The binder covers a largely helical surface of its target, a DUF3310 domain-containing protein from Staphylococcus, where a hydrophobic patch lies between acidic and basic side chains.

Target sequence: MRISDLKRNDVIRIFGLEKPTSSLAIVEKTEGINKFNGIYFWAEVETEDGRTILIDDSWDFEKVNEPFTRKVDMQEERDVVNKPKHYTYGDIEVIDYIEQVTKNYKPELAFAIGNAIKYISRANHKNGKEDLDKARWYLERAFEKWED

The starting design, a 94-residue helical minibinder: GPRRRRRRRRRRRRQLRILKEIKRVVKKIEKQLKEILKEAKKGGGNEDIRDNLEFLYYMLRFFLRQVLKLPAKISKDLRKEIRQLMRIIERRLQ

This is the structural model for those sequences.
């Protein structure tokens, strides 16, 4: 079975993920890219223990007709206080903002800019000027590595 | 023809350059992960440790997505390395 056969909400069984058993996962999205001699695909999947992993055609998996409960849905029922979840109304997590910004940068720049955003977003709630100093350091690294 | 061969060589060089850049960043991430885990042994603040681990996990996931766009022949070892680092972080965040 190939990633190109999968779509969001398909439930799969992955073999060899953990000793000695298979694991269920649900497909969150698939992506493909045009390559030299075809299209290469991968899938972002959530495992039954709540982890998000990326798989491709080199993995051993099959589509199954089994129920799957996402970890977010389980935690909503039990843990309403400790961790705010994303609403469709647009609360922004810092990690999601970092991903949006950095997706168009070269690797060295993405890492530096991502760190800078992390420290800027933390400063008022954690280490104050120390976090701003770290953010400044990473911006200087990005400036030094910028290629026109 | 020779035109297609030139295009394949140029694409391959770009792919190897991207791979090299990602490898270098992944090594930086590995060093930072080791420092974070070392600080955790000293009794560092748990919230700072968790935030830093989540950031490194995101960056590794971001680079894995990019590495998956490269031919498996040249990226197989880097894919494995990134997945191993992500697994280390996953165990610590649980």
């Amino acid at each position: 079975m190939r990633i190109s056969d999968l779509k969001r909400n398909d439930v799969i069984r992955i073999f060899g993920l953990e000793k000695p058993t298979s694991s269920l996962a649900i497909v969150e999205k698939t992506e493909g890219i045009n390559k030299f001699n075809g299209i290469y695909f991968w899938a972002e999947v959530e495992t039954e223990d709540g982890r998000t992993i990326l798989i491709d055609d080199s993995w051993d998996f099959e589509k199954v007709n089994e129920p799957f409960t996402r970890k977010v849905d389980m935690q909503e029922e039990r843990d309403v206080v400790n961790k705010p979840k994303h609403y469709t109304y647009g609360d922004i997590e810092v990690i999601d903002y970092i991903e949006q910004v950095t997706k168009n940068y070269k690797p060295e720049l993405a890492f530096a800019i991502g760190n800078a955003i992390k420290y800027i977003s933390r400063a008022n709630h954690k280490n104050g000027k120390e976090d701003l100093d770290k953010a400044r350091w990473y911006l200087e690294r990005a400036f030094e590595k910028w290629e026109d | 023809g020779p035109r297609r061969r030139r295009r394949r060589r140029r694409r391959r060089r770009r792919q190897l350059r991207i791979l090299k850049e990602i490898k270098r960043v992944v090594k930086k991430i590995e060093k930072q992960l080791k420092e974070i885990l070392k600080e955790a042994k000293k009794g560092g603040g748990n919230e700072d440790i968790r935030d830093n681990l989540e950031f490194l996990y995101y960056m590794l996931r971001f680079f894995l997505r990019q590495v998956l766009k490269l031919p498996a022949k040249i990226s197989k070892d880097l894919r494995k390395e990134i997945r191993q680092l992500m697994r280390i972080i996953e165990r610590r965040l649980q």

All structures and outcomes here come from comparing computer predictions, not from measurement. Each mutant is built on, and compared with, the best design so far, called the template.

## F55W/F63I/Q94N

The binder's Phe55 nestles among the target's Ile98, Phe111, Gly114, Asn115 and Lys118. Its Phe63 rests on target Pro107, and its Gln94 has no stable partner. With these substitutions, recognition of the target is predicted to continue about unaltered, so the template stays.

Trp55 keeps the same neighbours and hydrogen-bonds to target Asn115, while Ile63 lets go of the proline and Asn94 grazes target Thr21. Gains and losses may cancel.

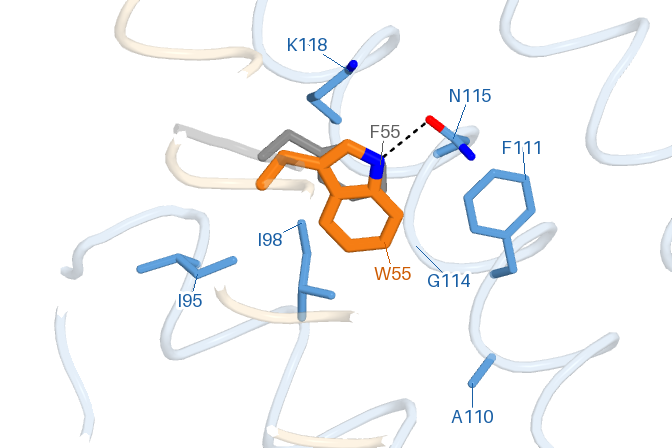
F55W near target Ile98, Phe111 and Asn115, with the old side chain gray, the new one orange and target residues blue. Only one of the repeated predictions is pictured each time, with dashes for its possible hydrogen bonds; some don't hold up in repeat predictions, and the text doesn't count them.

## F63Y/L64M

Binder Phe63 touches target Pro107, while its neighbour Leu64 makes no lasting contact. Modelling places this mutant level with the template, which is retained.

Tyr63 still meets the proline and adds hydrogen bonds to the target backbone at Pro107 and Phe111, and Met64 reaches target Asp60. The binder shifts, however, and its Lys28 loses a salt bridge to target Glu108, possibly offsetting the additions.

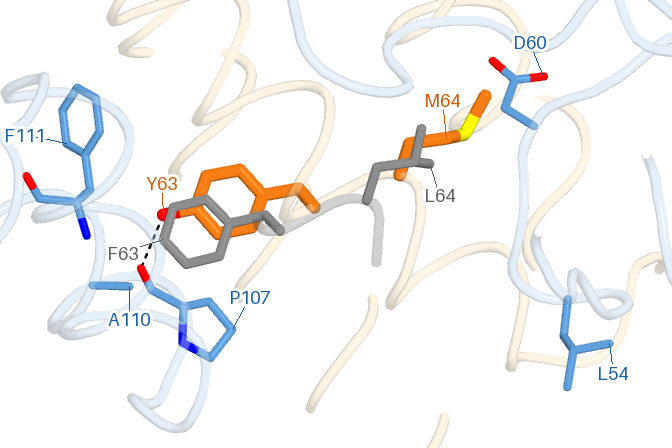
F63Y/L64M with target Asp60, Pro107 and Phe111.

## R83N/E90Q

Neither Arg83 nor Glu90, in the binder's third helix, steadily engages the target. This mutant's affinity is estimated to be close to the template's, and it is set aside.

Asn83 brushes target Leu54 and Trp59, and Gln90 leans on target Arg51. These light contacts apparently add little.

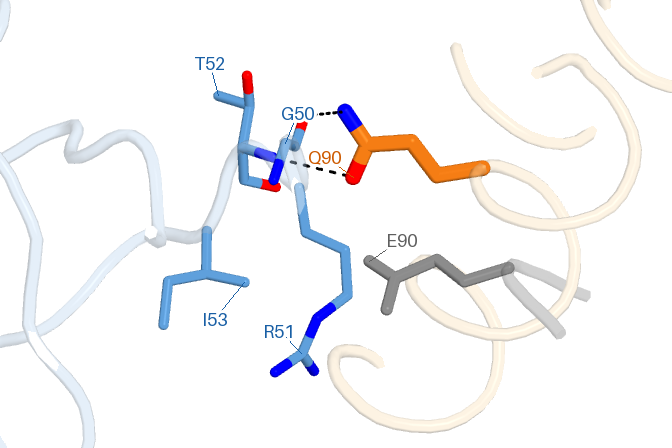
E90Q beside target Arg51, Thr52 and Ile53.

## N52D

Asn52, in the binder's second helix, hydrogen-bonds to target Lys118 and Arg122. The predicted outcome is a far more stable complex, and N52D enters the template.

Asp52 forms salt bridges with both residues. Aspartate is nearly the same shape as asparagine, so its negative charge probably explains the gain, which comes even though the binder moves and its Asp48 loses salt bridges.

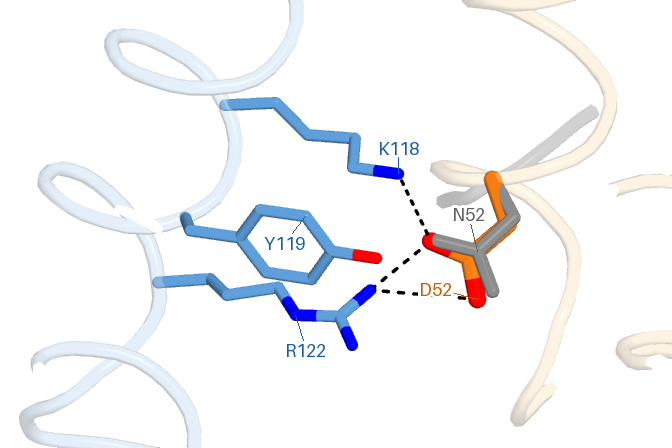
N52D with target Lys118, Tyr119 and Arg122.

## K28L/D52Q/E54W

Binder Lys28 pairs with target Glu108 and lies against Phe111. The binder's Asp52 bridges target Lys118 and Arg122, and its Glu54 skims target Ile95. The combination is expected to compromise affinity severely and is dropped.

The binder can no longer be placed reliably, so its new contacts are unknown. Removing charged partners from both ends of the patch is a plausible cause, though the bulky tryptophan may contribute.

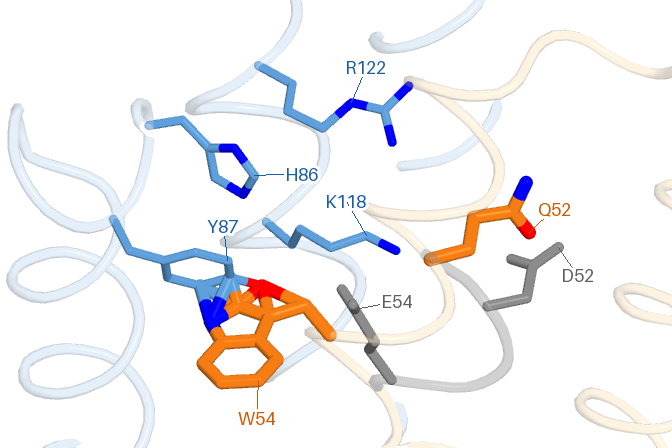
E54W and D52Q with target His86, Tyr87, Lys118 and Arg122.

## K28Y

Here Lys28, the first helix's link to target Glu108 and Phe111, changes alone. This form is predicted to grip the target much less tightly, so lysine stays.

Tyr28 still touches Phe111 but cannot form the salt bridge, and the binder repositions. Lysine seems to suit this spot because it offers both a hydrocarbon stem and a positive tip.

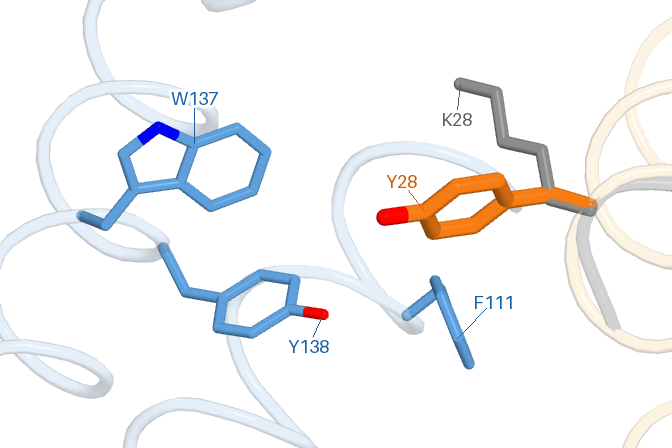
K28Y near target Phe111, Trp137 and Tyr138, with the old binder overlaid on the new pose.

## I22S/R65L

Binder Ile22 sits against target Pro107, and binder Arg65 against target Trp59. Should both be replaced, recognition is expected to deteriorate, so the template stands.

Ser22 hardly reaches the proline, binder Glu21 slips off it too, and Leu65 finds no stable partner. Lost packing at either site could be responsible.

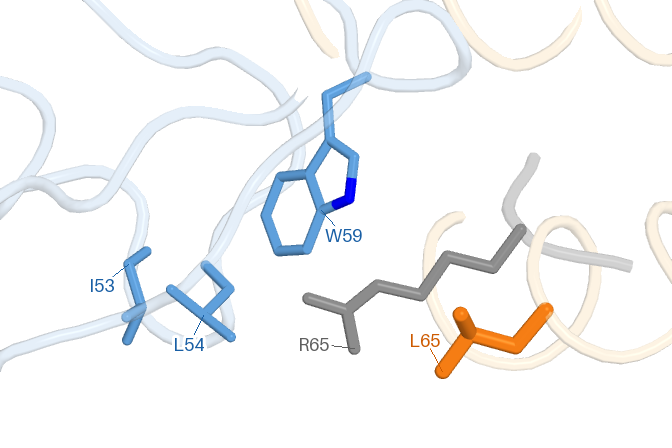
R65L with target Ile53, Leu54 and Trp59.

## I18L/A72E

Ile18 in the binder's first helix and Ala72 in its third both lack steady target contacts. The prediction places this mutant above the template, and both substitutions carry forward.

Leu18 now reaches target Pro107, while Glu72 stays off the interface. Binder Tyr57 also picks up target Gly16 and Pro20. Leucine's different branching may cover the proline better, but the two substitutions are not tested separately.

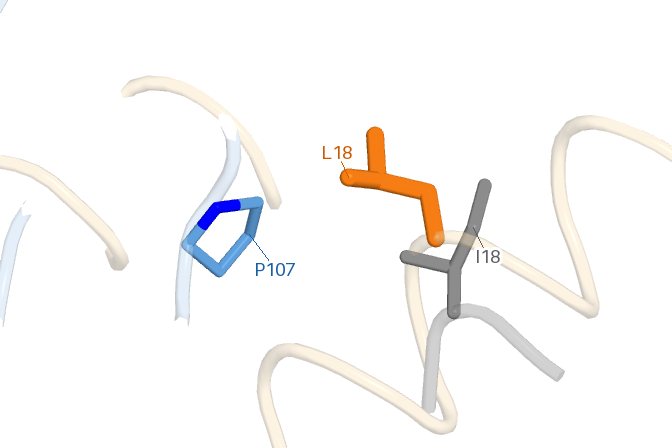
I18L beside target Pro107.

## I22F/Y58I/L68I

Binder Ile22 touches target Pro107. The binder's Tyr58 lies across target Ile95, Ile98 and Glu99 and hydrogen-bonds to Thr102, while its Leu68 meets target Ser58 and Trp59. Estimated affinity is lower than the template's, and the mutant is discarded.

Phe22 and Ile58 keep their packing partners, but the threonine hydrogen bond disappears and Ile68 disengages. Binder Glu21 and Phe62 lose contacts too, so the cost may be spread out.

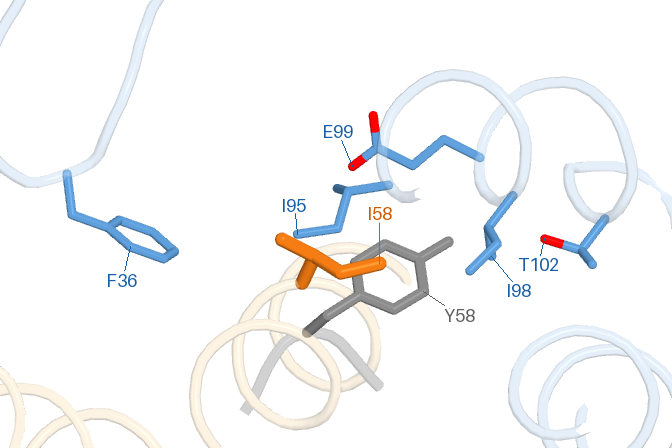
Y58I with target Ile95, Ile98, Glu99 and Thr102.

## P71A/K73S

Pro71, in the loop before the binder's third helix, and nearby Lys73 have no consistent target partners. In the computed outcome, the complex is greatly destabilized, so neither substitution is kept.

No dependable binding arrangement emerges, and contacts do not explain why. Proline restricts the backbone and may help orient the helices, but that is conjecture.

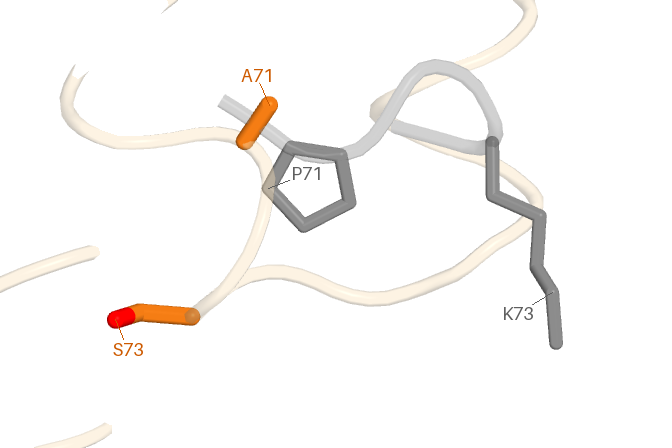
P71A/K73S, with no target residue close enough to draw.

## D51L/R79I

Binder Asp51 forms salt bridges with target Arg122 and Lys126, while binder Arg79 has no regular contact. The pair of substitutions boosts predicted affinity and joins the template.

Leu51 settles against target Val94 and Lys118, and Ile79 remains unengaged. As the binder shifts, its Gln32 gains a hydrogen bond to target Asn115 and its Tyr57 loses contact. With binder Asp52 already supplying charge, hydrophobic packing may be worth more than another acid.

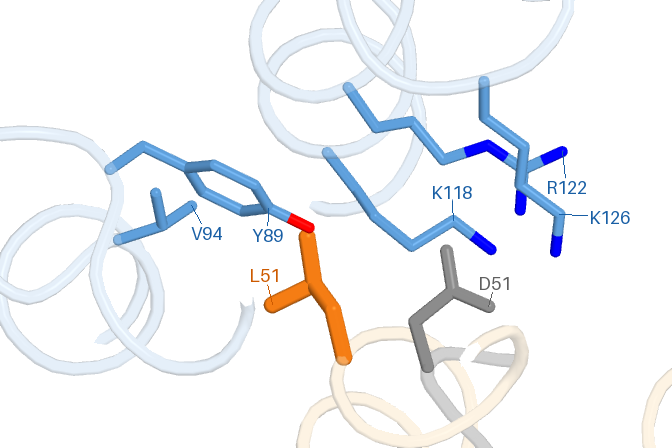
D51L among target Val94, Lys118, Arg122 and Lys126.

## E90Q

Binder Glu90, still without a steady partner, now changes by itself. The E90Q form is modelled to grip less tightly, so glutamate remains.

The binder moves, bringing its Gln90 and Leu93 against target Pro20, which does not explain the loss. The earlier neutral result involved R83N and a different template, so context may matter.

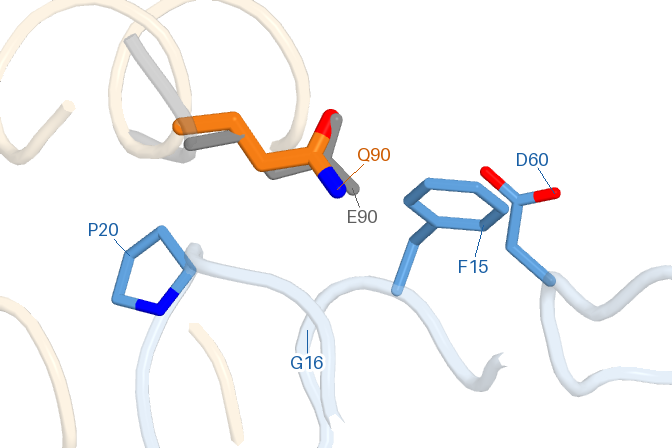
E90Q near target Gly16, Pro20 and Asp60, with the old binder overlaid on the new pose.

## E54Q/Y57R/R87K

Binder Glu54 just grazes target Ile95, and the binder's Tyr57 and Arg87 hold nothing steadily. With these substitutions, recognition is predicted to improve, giving a new template.

Gln54 rests on target Ile95, and Arg57 brushes the target strand from Thr52 to Leu54. Lys87 lies against target Ser58 and Trp59, hydrogen-bonding to the serine's backbone. Binder Arg61, Leu64 and Arg65 also engage target Trp42, Tyr40 and Glu31, respectively. The broader footprint probably helps, though no single substitution can be credited.

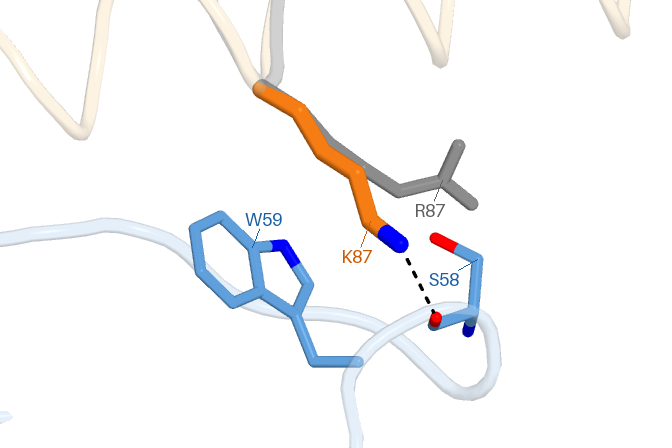
R87K with target Ser58 and Trp59, with the old binder overlaid on the new pose.

## R83Y

Binder Arg83 now makes a salt bridge with target Asp56. Modelling places R83Y below the template, and arginine stays.

Tyr83 hydrogen-bonds to that aspartate and contacts target Tyr40 and Trp42, but binder Leu64 and Arg61 lose their hold on those rings. The tyrosine seems to sacrifice a charge pair only to displace existing packing.

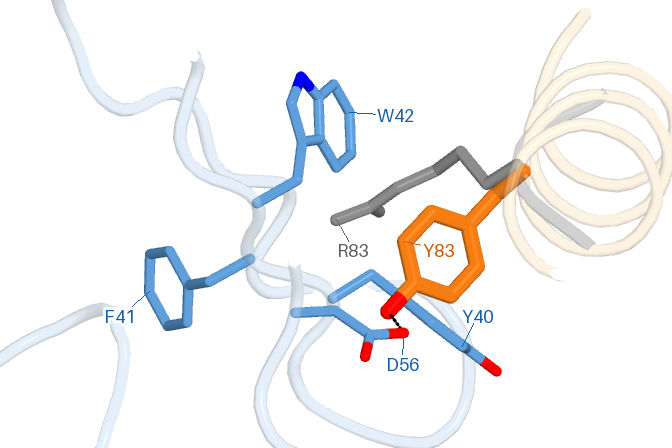
R83Y near target Tyr40, Trp42 and Asp56, with the old binder overlaid on the new pose.

## L93G

Leu93, in the binder's tail, hydrogen-bonds through its backbone to target Arg51. The substitution is predicted to boost affinity and is adopted.

Gly93 has no lasting contact. Instead, binder Glu90's backbone bonds to that arginine and binder Arg91 meets target Trp59. Glycine's flexibility may let the tail settle better, despite bringing binder Arg92 near the like charge of target Arg51.

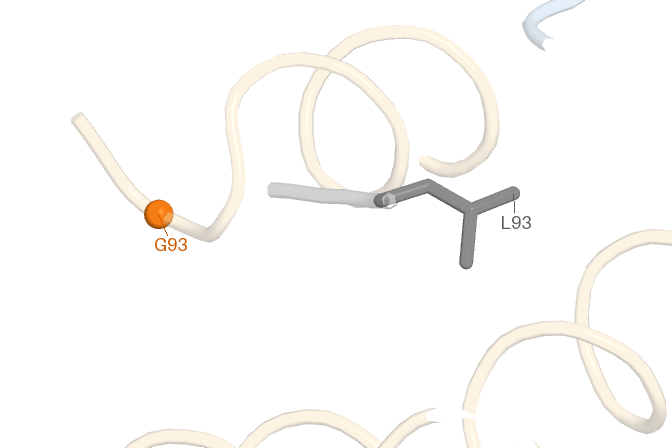
L93G, with the old binder overlaid on the new pose and no target residue close enough to draw.

## What this target wants

The best design overall carries I18L/D51L/N52D/E54Q/Y57R/A72E/R79I/R87K/L93G. It is predicted to bind far better than the starting design, with a confidently modelled interface.

Final sequence: GPRRRRRRRRRRRRQLRLLKEIKRVVKKIEKQLKEILKEAKKGGGNEDIRLDLQFLRYMLRFFLRQVLKLPEKISKDLIKEIRQLMKIIERRGQ

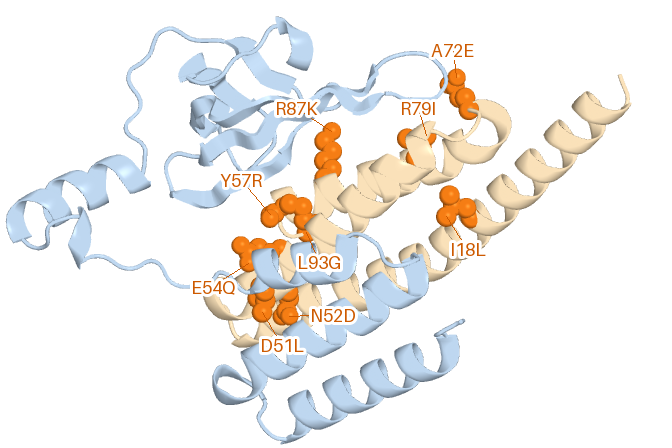
The final complex, with the target pale blue, the binder pale orange and side chains that differ from the start as orange spheres.

The predictions favor a hydrophobic centre flanked by complementary charges. Binder Leu18, Ile22, Val25 and Ile29 cover target Pro107 and Phe111, while binder Phe55, Tyr58, Met59, Phe62 and Phe63 bring larger side chains to the same helical face. The clearest preferences are for an acid at binder position 52, facing target Lys118 and Arg122, and a lysine at 28, facing target Glu108. Leucine appears to suit position 51.

Beyond that centre, the models favor reaching the target's strands and loops through the binder's nonpolar Leu64 and Leu68 and basic Arg61, Arg65, Arg83 and Lys87, with glutamate at 90 and a flexible glycine at 93. They argue against tyrosine at 28 or 83. Combined substitutions also suggest, less directly, that it is better to avoid shrinking binder Ile22 or Tyr58, or disturbing the turn around Pro71 and Lys73.